# Mutating a minibinder against an Ignavibacteria thioredoxin

The target is thioredoxin from an Ignavibacteria bacterium.

Target sequence: MNRLLIYFSLMMALVFSSCQNKAQNMDGQAQVSEFKLKPNLEIIQFHSEHRCQTCMDIEAMTKEAILPYRGIPFRLINVDDSNNKTISYEFRTAGTSLFIYDPVQGKKLDLTDFAFMNASDKEKFIKGLQKEIDNF

Starting binder: MNIYEEVIEILDKILDFLKEMYDYLAHNIEKGDKDIIKLMKKIRKIFKEVVDLKLYVEEKKAEQ

Folding the sequences together gives this model.
Amino acid sequence: MNRLLIYFSLMMALVFSSCQNKAQNMDGQAQVSEFKLKPNLEIIQFHSEHRCQTCMDIEAMTKEAILPYRGIPFRLINVDDSNNKTISYEFRTAGTSLFIYDPVQGKKLDLTDFAFMNASDKEKFIKGLQKEIDNF
Amino acid sequence: MNIYEEVIEILDKILDFLKEMYDYLAHNIEKGDKDIIKLMKKIRKIFKEVVDLKLYVEEKKAEQ
């Protein structure tokens, strides 16, 4: 009889180690499918020098919407300032507008229609913008 | 002034008028007016196309 049952016990320990492979965190890696940070993501709001109430409401709600996100820059850009001519041209914008932007990939998502449509419904604005950030 | 410079100057005037119209609508839109939102979207689309045309003309000017 192979009394190296200690050796066989060692093999049983290896089998138990494969149970720990379940903690390979395949479910923990599901967090990767949800809300991992997207490096380089920025939120950009353009506005004209003479701001309307809708423009100010969009700014306030956007700042609130991004509070749960760490490190998302919010940029507020006056298109009538000559120093902002290049970036305003880059975004093809003349006034009140809202974008999600990845400057590394050059990806732009224009949210201007969403912003005007929801400017008077703060909860809908915040939830909708967060959904767009999460899906960007 | 060459032909490309004249065209660029005209395109800049067009961009100025489009911006004026857009800003007017943004200042005067009533809450939830979907028709004005759609009009503003159409103006943004036209503005983009005029900017793209201007960039094309600038490229042709630079090839001179």

All structures and binding changes here are computed, not measured in the lab.

## Around the target's Ser48 and Asp80

It would seem from the prediction that Lys19Met/Tyr22Ala/Asp23Gln/Lys48Glu leaves affinity for the target much lower. In binder helix 1, Lys19 forms a salt bridge with target Asp80 and hydrogen bonds to Ser48 and the Ala94 backbone, whereas methionine only rests against Val79 and Ala94. Ala22 gives up the tyrosine's hold on target Gly95 and Thr96, and Gln23 loses a hydrogen bond to Ser48. In helix 2, Glu48 puts negative charge near target Asp110. Any of these could contribute, and the starting binder remains the working design.

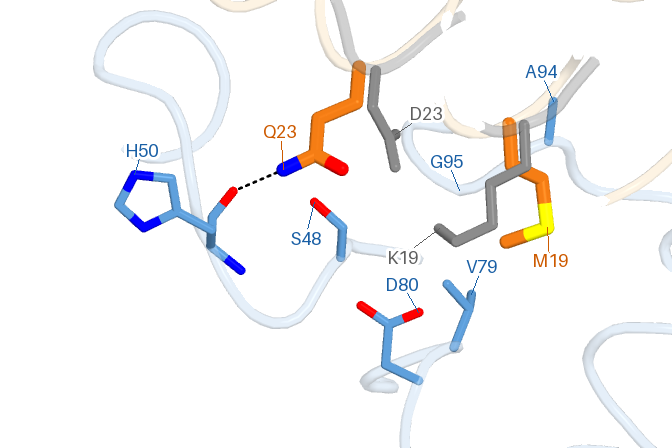
Lys19Met and Asp23Gln near target Ser48, Asp80 and Ala94, with old side chains gray, new ones orange and target residues blue. In every panel, a dashed line is a polar contact in that particular model; the text counts only contacts that most of the models share.

In terms of binding, Asp23Glu/Ile29Thr/Phe47Pro/Asp52Met is predicted to make the binder far inferior to the working design. The complex cannot be placed reliably, so there are no new contacts to read. Proline lacks a backbone NH and may disrupt helix 2 just where Phe47 covers target Arg92, Thr93 and Ala94. Met52 also removes the charge that pairs with that arginine.

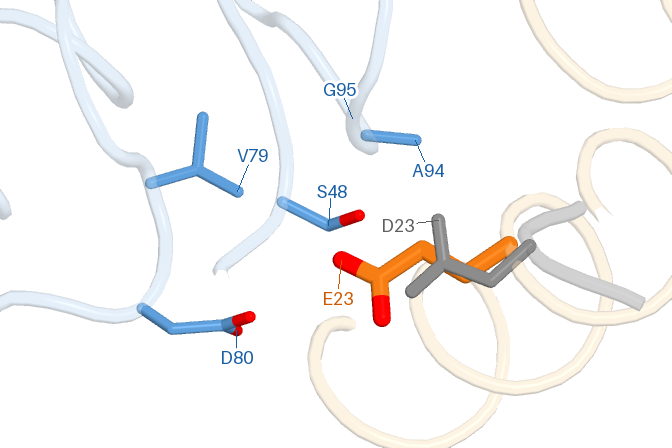
Asp23Glu beside target Ser48 and Asp80.

Next comes Lys19Asn/Arg44Asn/Phe47Pro/Asp52Tyr, and predicted binding worsens sharply. Again, no trustworthy arrangement emerges. The shared proline is a suspect, but this design also removes the binder's charged partners for target Asp80, Asp113 and Arg92.

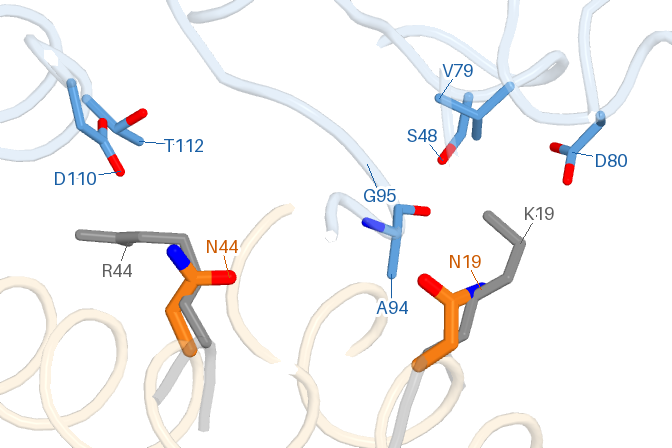
Lys19Asn and Arg44Asn laid onto the earlier design's pose, near target Asp80, Asp110 and Thr112.

## The target's Ala94–Thr96 loop

Lys31Phe/Arg44Phe/Lys54Met/Glu58Lys appears to leave modelled affinity much lower. Binder Arg44 normally lies against target Thr112 and pairs with Asp113, while phenylalanine turns toward Thr93, Ala94 and Ser97. Met54 loses the hydrogen bond to target Tyr89, Phe31 still touches Ser120, and position 58 stays out of contact. The new aromatic packing may be a poor substitute for the salt bridge.

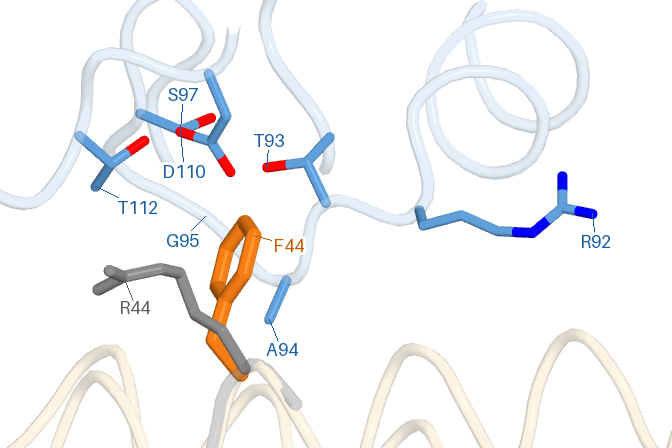
Arg44Phe among target Thr93, Ala94, Ser97 and Thr112.

For computed binding, Tyr22Met/Lys48Asp makes the binder far inferior to the working design. Asp48 gains a salt bridge to target Arg92, but Met22 reaches only Ala94. The tyrosine lies across target Gly95 and Thr96 and hydrogen-bonds to the Thr96 backbone, a fit that a flexible, nonpolar side chain probably cannot copy.

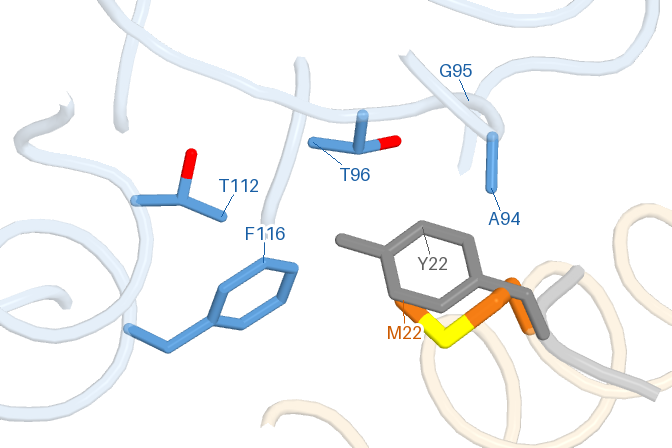
Tyr22Met beside target Ala94, Gly95 and Thr96.

With Tyr22His/Ile37Val, predicted binding worsens. His22 keeps a ring against target Thr96 and touches Ala94, but loses the backbone hydrogen bond. Val37 retains the isoleucine's contacts with target Phe116 and Met117 and adds Asp113. That makes position 22 the likelier cause, perhaps because histidine lacks tyrosine's reach.

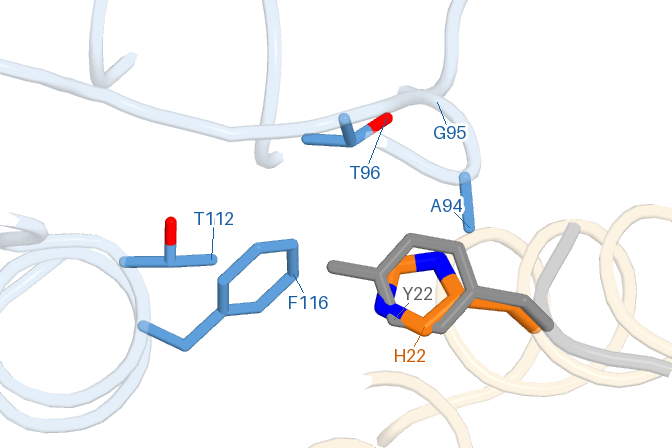
Tyr22His near target Ala94, Gly95 and Thr96.

## Binder helix 2, from target Phe116 to Tyr89

The model suggests that Lys41Ile/Arg44Gly/Lys54Arg/Leu55Thr leaves affinity lower. Ile41 packs against target Asp113, Phe116 and Met117, while Gly44 loses contact and may loosen the helix. Both original salt bridges to Asp113 disappear, although binder Lys45 steps in. The hydrogen bond to target Tyr89 passes from position 54 to Thr55. Binder Tyr22 and His27 also lose contacts, so the effects extend to helix 1.

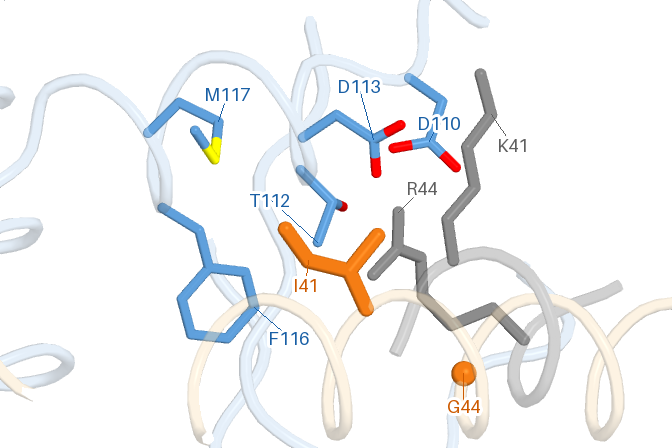
Lys41Ile and Arg44Gly facing target Thr112, Asp113 and Phe116.

In binding terms, Phe47Tyr/Asp52His/Leu55Met/Glu58Phe is expected to be inferior to the working design. Tyr47 keeps the phenylalanine's contacts, Met55 settles against target Tyr89, and Phe58 finds no steady partner. His52 replaces the salt bridge to target Arg92 with a hydrogen bond and packing. Losing that charge pairing is a plausible cost, though it is not isolated here.

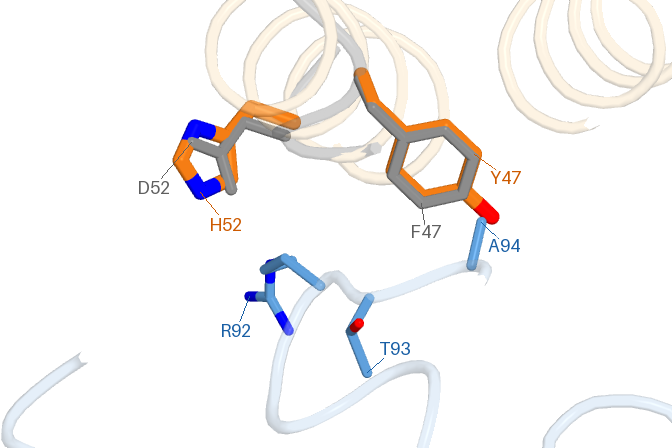
Phe47Tyr and Asp52His beside target Arg92, Thr93 and Ala94.

With Ile29Leu/Lys34Gln/Ile37Met/Asp52Glu, predicted binding holds about steady. Leu29, in the binder's loop, reaches target Phe116, while Gln34 lets go of Met117. Met37 covers the same nonpolar pair as isoleucine, and Glu52 preserves the salt bridge to target Arg92. Keeping the chemistry at 37 and 52 may explain the tolerance. The working design stays as it is.

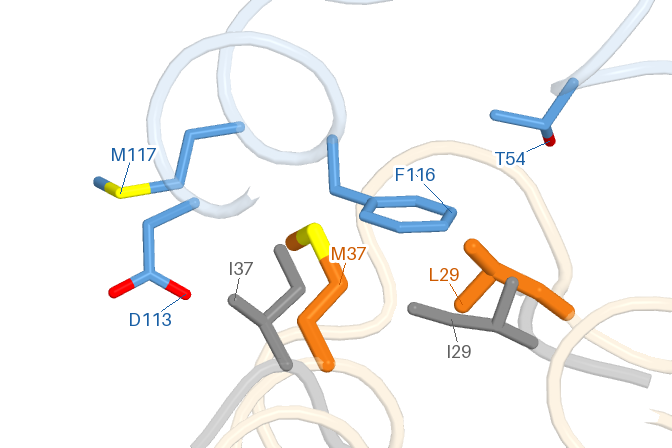
Ile37Met and Ile29Leu around target Phe116 and Met117.

Lys19Met/Lys48Tyr/Val51Tyr/Asp52Ile would seem to leave predicted affinity lower. Met19 again trades its polar bonds for packing on target Val79 and Ala94. Tyr48 hydrogen-bonds to target Arg92, but Tyr51 touches only Tyr89, and Ile52 drops out of the interface. The lost salt bridges to target Asp80 and Arg92 probably outweigh the additions.

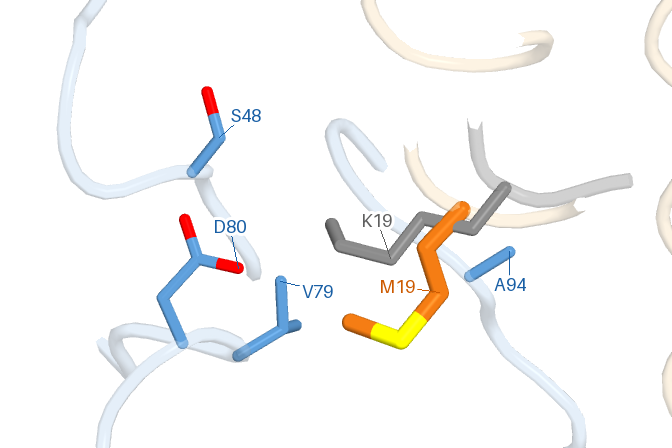
Lys19Met near target Ser48, Val79, Asp80 and Ala94.

## Around the binder's loop and the far end of helix 2

For modelled binding, Ala26Trp/His27Asn/Met40Tyr/Lys54Tyr is far inferior to the working design. Trp26 reaches target Cys52, Thr54, Ile58, Thr96 and Phe116, where alanine makes little contact. However, Asn27 only grazes target His50 and Cys52, which histidine engages closely, and Tyr40 loses the methionine's packing on Phe116. Tyr54 stays against target Tyr89 and bonds to Lys85. Binder Lys19 and Asp23 both release target Ser48, so the added bulk may be displacing helix 1.

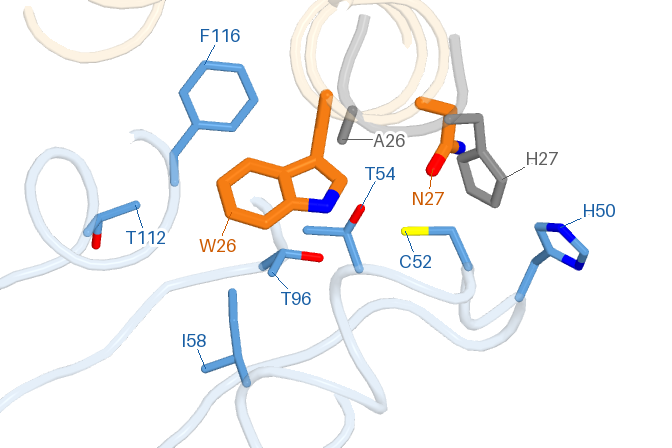
Ala26Trp and His27Asn near target His50, Cys52, Thr54 and Phe116.

The next design is Lys31Gln/Lys54Ile, and computed binding is roughly unchanged. Gln31 adds a hydrogen bond to target Ser120. Ile54 largely leaves target Tyr89, which binder Asp12 and Leu15 pick up. Binder Lys19 loses its hydrogen bonds but keeps its salt bridge, hinting that its charge matters more. Neither mutation is carried forward from this design.

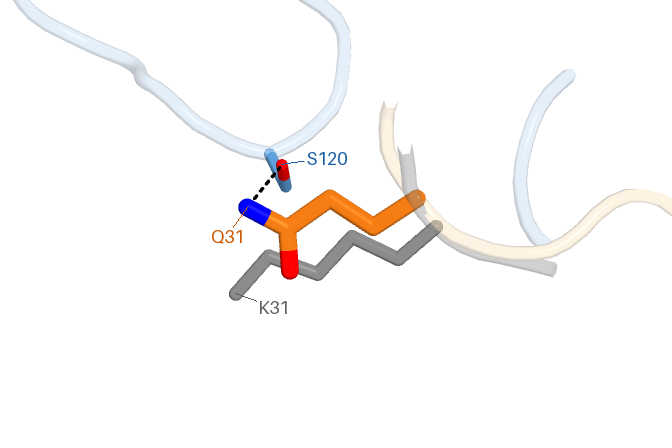
Lys31Gln beside target Ser120.

Phe47Asp/Val51Tyr is predicted to leave affinity much lower. Asp47 hardly reaches target Arg92 and Ala94 and forms no salt bridge, leaving little in place of the ring's packing. Tyr51 still meets target Tyr89 and Arg92, but binder Lys54 loses its packing on Tyr89. A charge at a nonpolar position, crowding by the tyrosine, or both could be responsible.

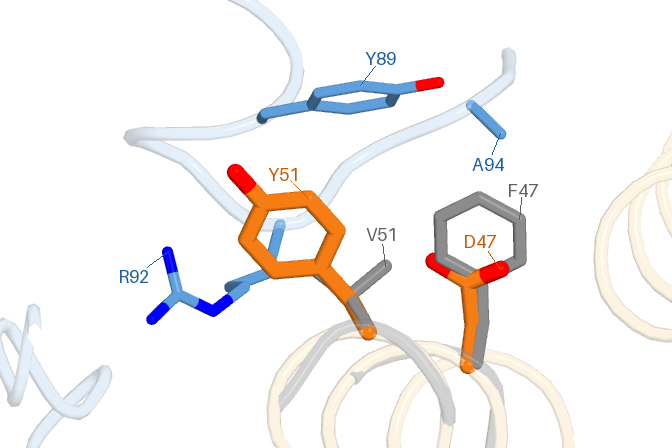
Val51Tyr and Phe47Asp near target Tyr89, Arg92 and Ala94, with the old binder laid onto the new pose.

As for binding, Lys19Leu/Lys31Gln/Asp52Glu/Leu55Phe is modelled as far inferior to the working design. Leu19 merely brushes target Val79, Asp80 and Ala94. Meanwhile, Gln31 bonds to target Asp57, Glu52 keeps its pairing with Arg92, and Phe55 packs against Tyr89 and Arg92. The mutations at 31 and 52 have both appeared in neutral designs, so suspicion falls mainly on losing Lys19, though Phe55 is not cleared.

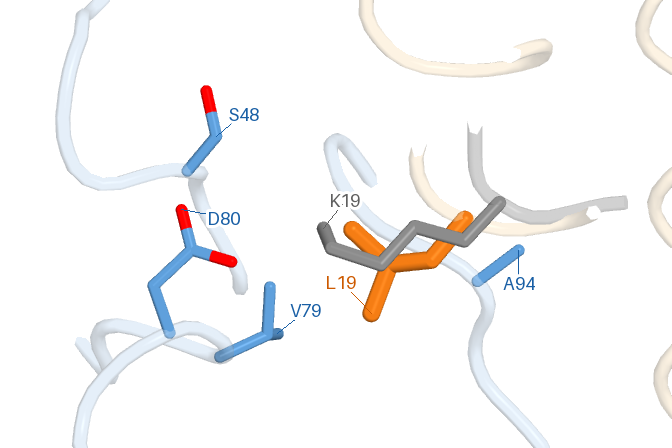
Lys19Leu beside target Val79, Asp80 and Ala94.

## The target's Arg92, Asp113 and His50 patches

With Lys48Asp/Leu55Glu, predicted binding worsens. Both new acids form salt bridges with target Arg92, and Glu55 also hydrogen-bonds to Tyr89, while binder Lys19 and Lys54 lose hydrogen bonds. These contacts do not readily explain the decline. One possibility is that the arginine, already paired with binder Asp52, gains little from further acids.

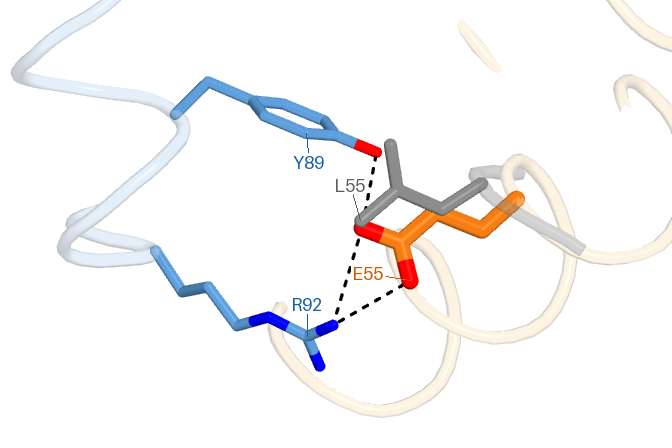
Leu55Glu next to target Tyr89 and Arg92.

It would seem that Asp23Val/His27Ser/Ile37Tyr/Lys41Tyr leaves computed affinity much lower. Val23 cannot hydrogen-bond to target Ser48, and Ser27 bonds to His50 but gives up packing there and on Cys52. Tyr37 keeps its nonpolar contacts and adds a bond to the target's Phe116 backbone, while Tyr41 touches Asp113 without a salt bridge. The losses are spread over both helices, with no single clear cause.

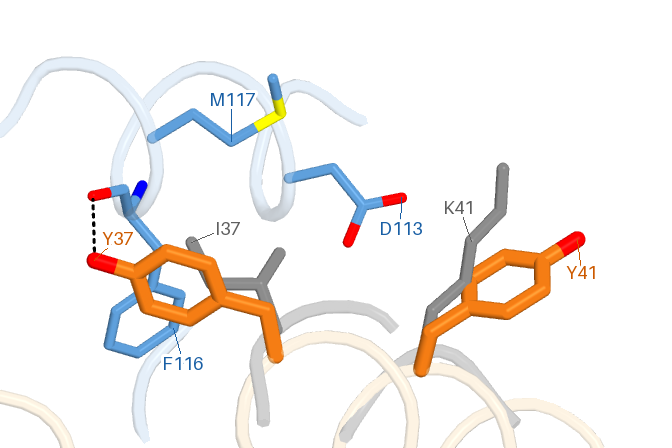
Ile37Tyr and Lys41Tyr against target Asp113, Phe116 and Met117.

In terms of predicted binding, Lys34Ser/Lys41Ile/Arg44Met/Lys48Arg is inferior to the working design. Ser34 loses target Met117, Ile41 moves to Phe116, and Met44 turns toward Thr93 and Ala94. Arg48 gains a salt bridge to target Asp110, and binder Lys45 again covers Asp113. As with Lys41Ile/Arg44Gly, binder Tyr22 and His27 lose contacts, suggesting that the original polar pair helps seat the whole binder.

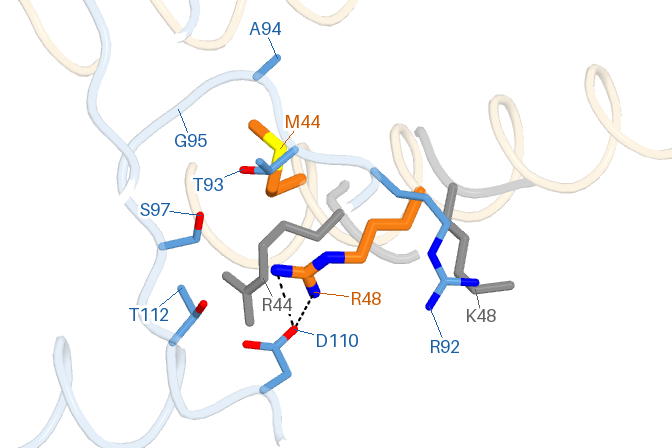
Arg44Met and Lys48Arg near target Arg92, Ala94, Asp110 and Thr112.

With Val51Ile/Lys54Ile, predicted binding improves. Ile51 keeps the valine's contacts with target Tyr89 and Arg92 and extends to Thr93, while binder Phe47 retains only Ala94. Ile54 gives up its hydrogen bond and scarcely meets Tyr89, against which binder Leu15 now packs. Lys54Ile was neutral alongside Lys31Gln, so the slightly larger side chain at 51 is the likelier contributor, although it is never tested alone. This becomes the working design.

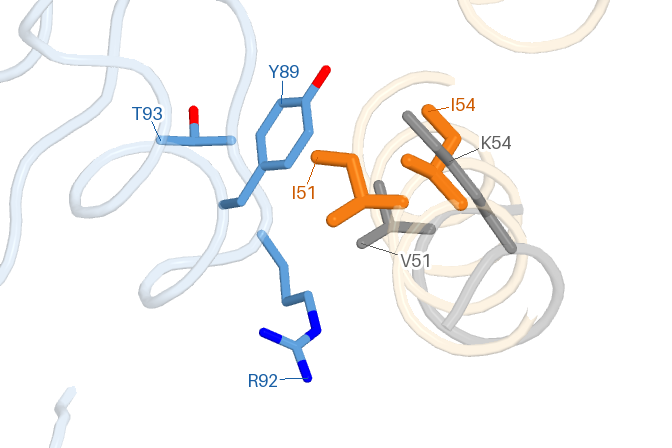
Val51Ile and Lys54Ile beside target Tyr89, Arg92 and Thr93.

Added to that design, His27Leu/Lys31Gln/Lys41His/Phe47Ile appears to leave predicted affinity higher. Leu27 gives up a backbone hydrogen bond but packs against both target His50 and Cys52. Gln31 bonds to target Asp57 and lies against Ala119 and Ser120, and neighboring binder Ile29 reaches Phe116. His41 holds target Asp113 by a hydrogen bond instead of a salt bridge. Ile47 makes only light contact, perhaps affordable now that Ile51 covers target Arg92 and Thr93. The credit cannot be divided, and all four mutations are kept.

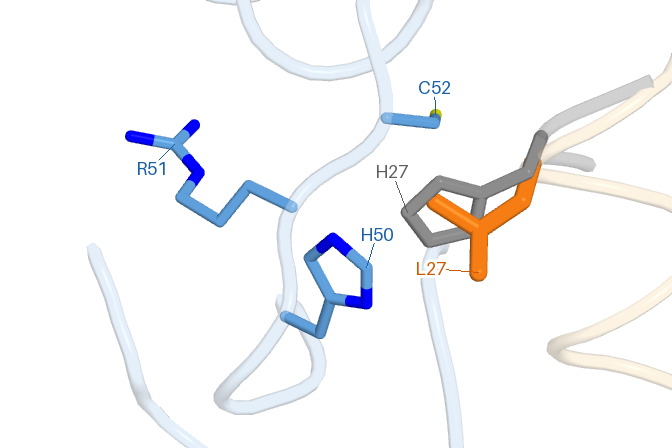
His27Leu beside target His50, Arg51 and Cys52.

## What the predictions favor

The best design is the starting binder with His27Leu/Lys31Gln/Lys41His/Phe47Ile/Val51Ile/Lys54Ile. It is predicted to bind far better than the start, with a confidently modelled interface.

Final binder: MNIYEEVIEILDKILDFLKEMYDYLALNIEQGDKDIIKLMHKIRKIIKEVIDLILYVEEKKAEQ

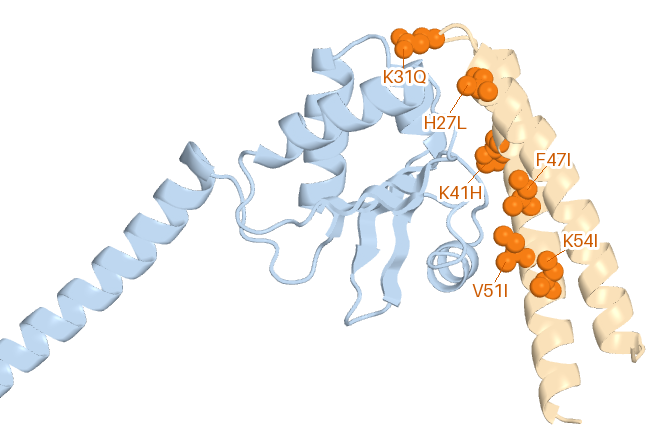
The final complex, with the target pale blue, the binder pale orange and side chains that differ from the start as orange spheres.

The predictions favor keeping binder Lys19 opposite target Asp80, Tyr22 across Gly95 and Thr96, and Arg44 opposite Asp113. Every design that replaces one of them fares worse, though always with other mutations present. They also favor an acid at binder position 52 for target Arg92, a polar partner at 41 for Asp113, and keeping Asp23 for Ser48.

Around these polar contacts, the preference is for moderate nonpolar side chains: binder Leu27 on target His50 and Cys52, Ile37 and Met40 on Phe116, and Leu15, Ile51 and Leu55 on Tyr89. Glutamine at binder position 31 suits target Asp57 and Ser120, and position 54 need not hydrogen-bond to Tyr89.

The changes to avoid, by these predictions, are proline or aspartate at binder position 47, extra acids around target Arg92, and bulky aromatics at binder positions 26 or 51. New contacts alone are a poor guide, since many designs gain them and still decline in predicted binding.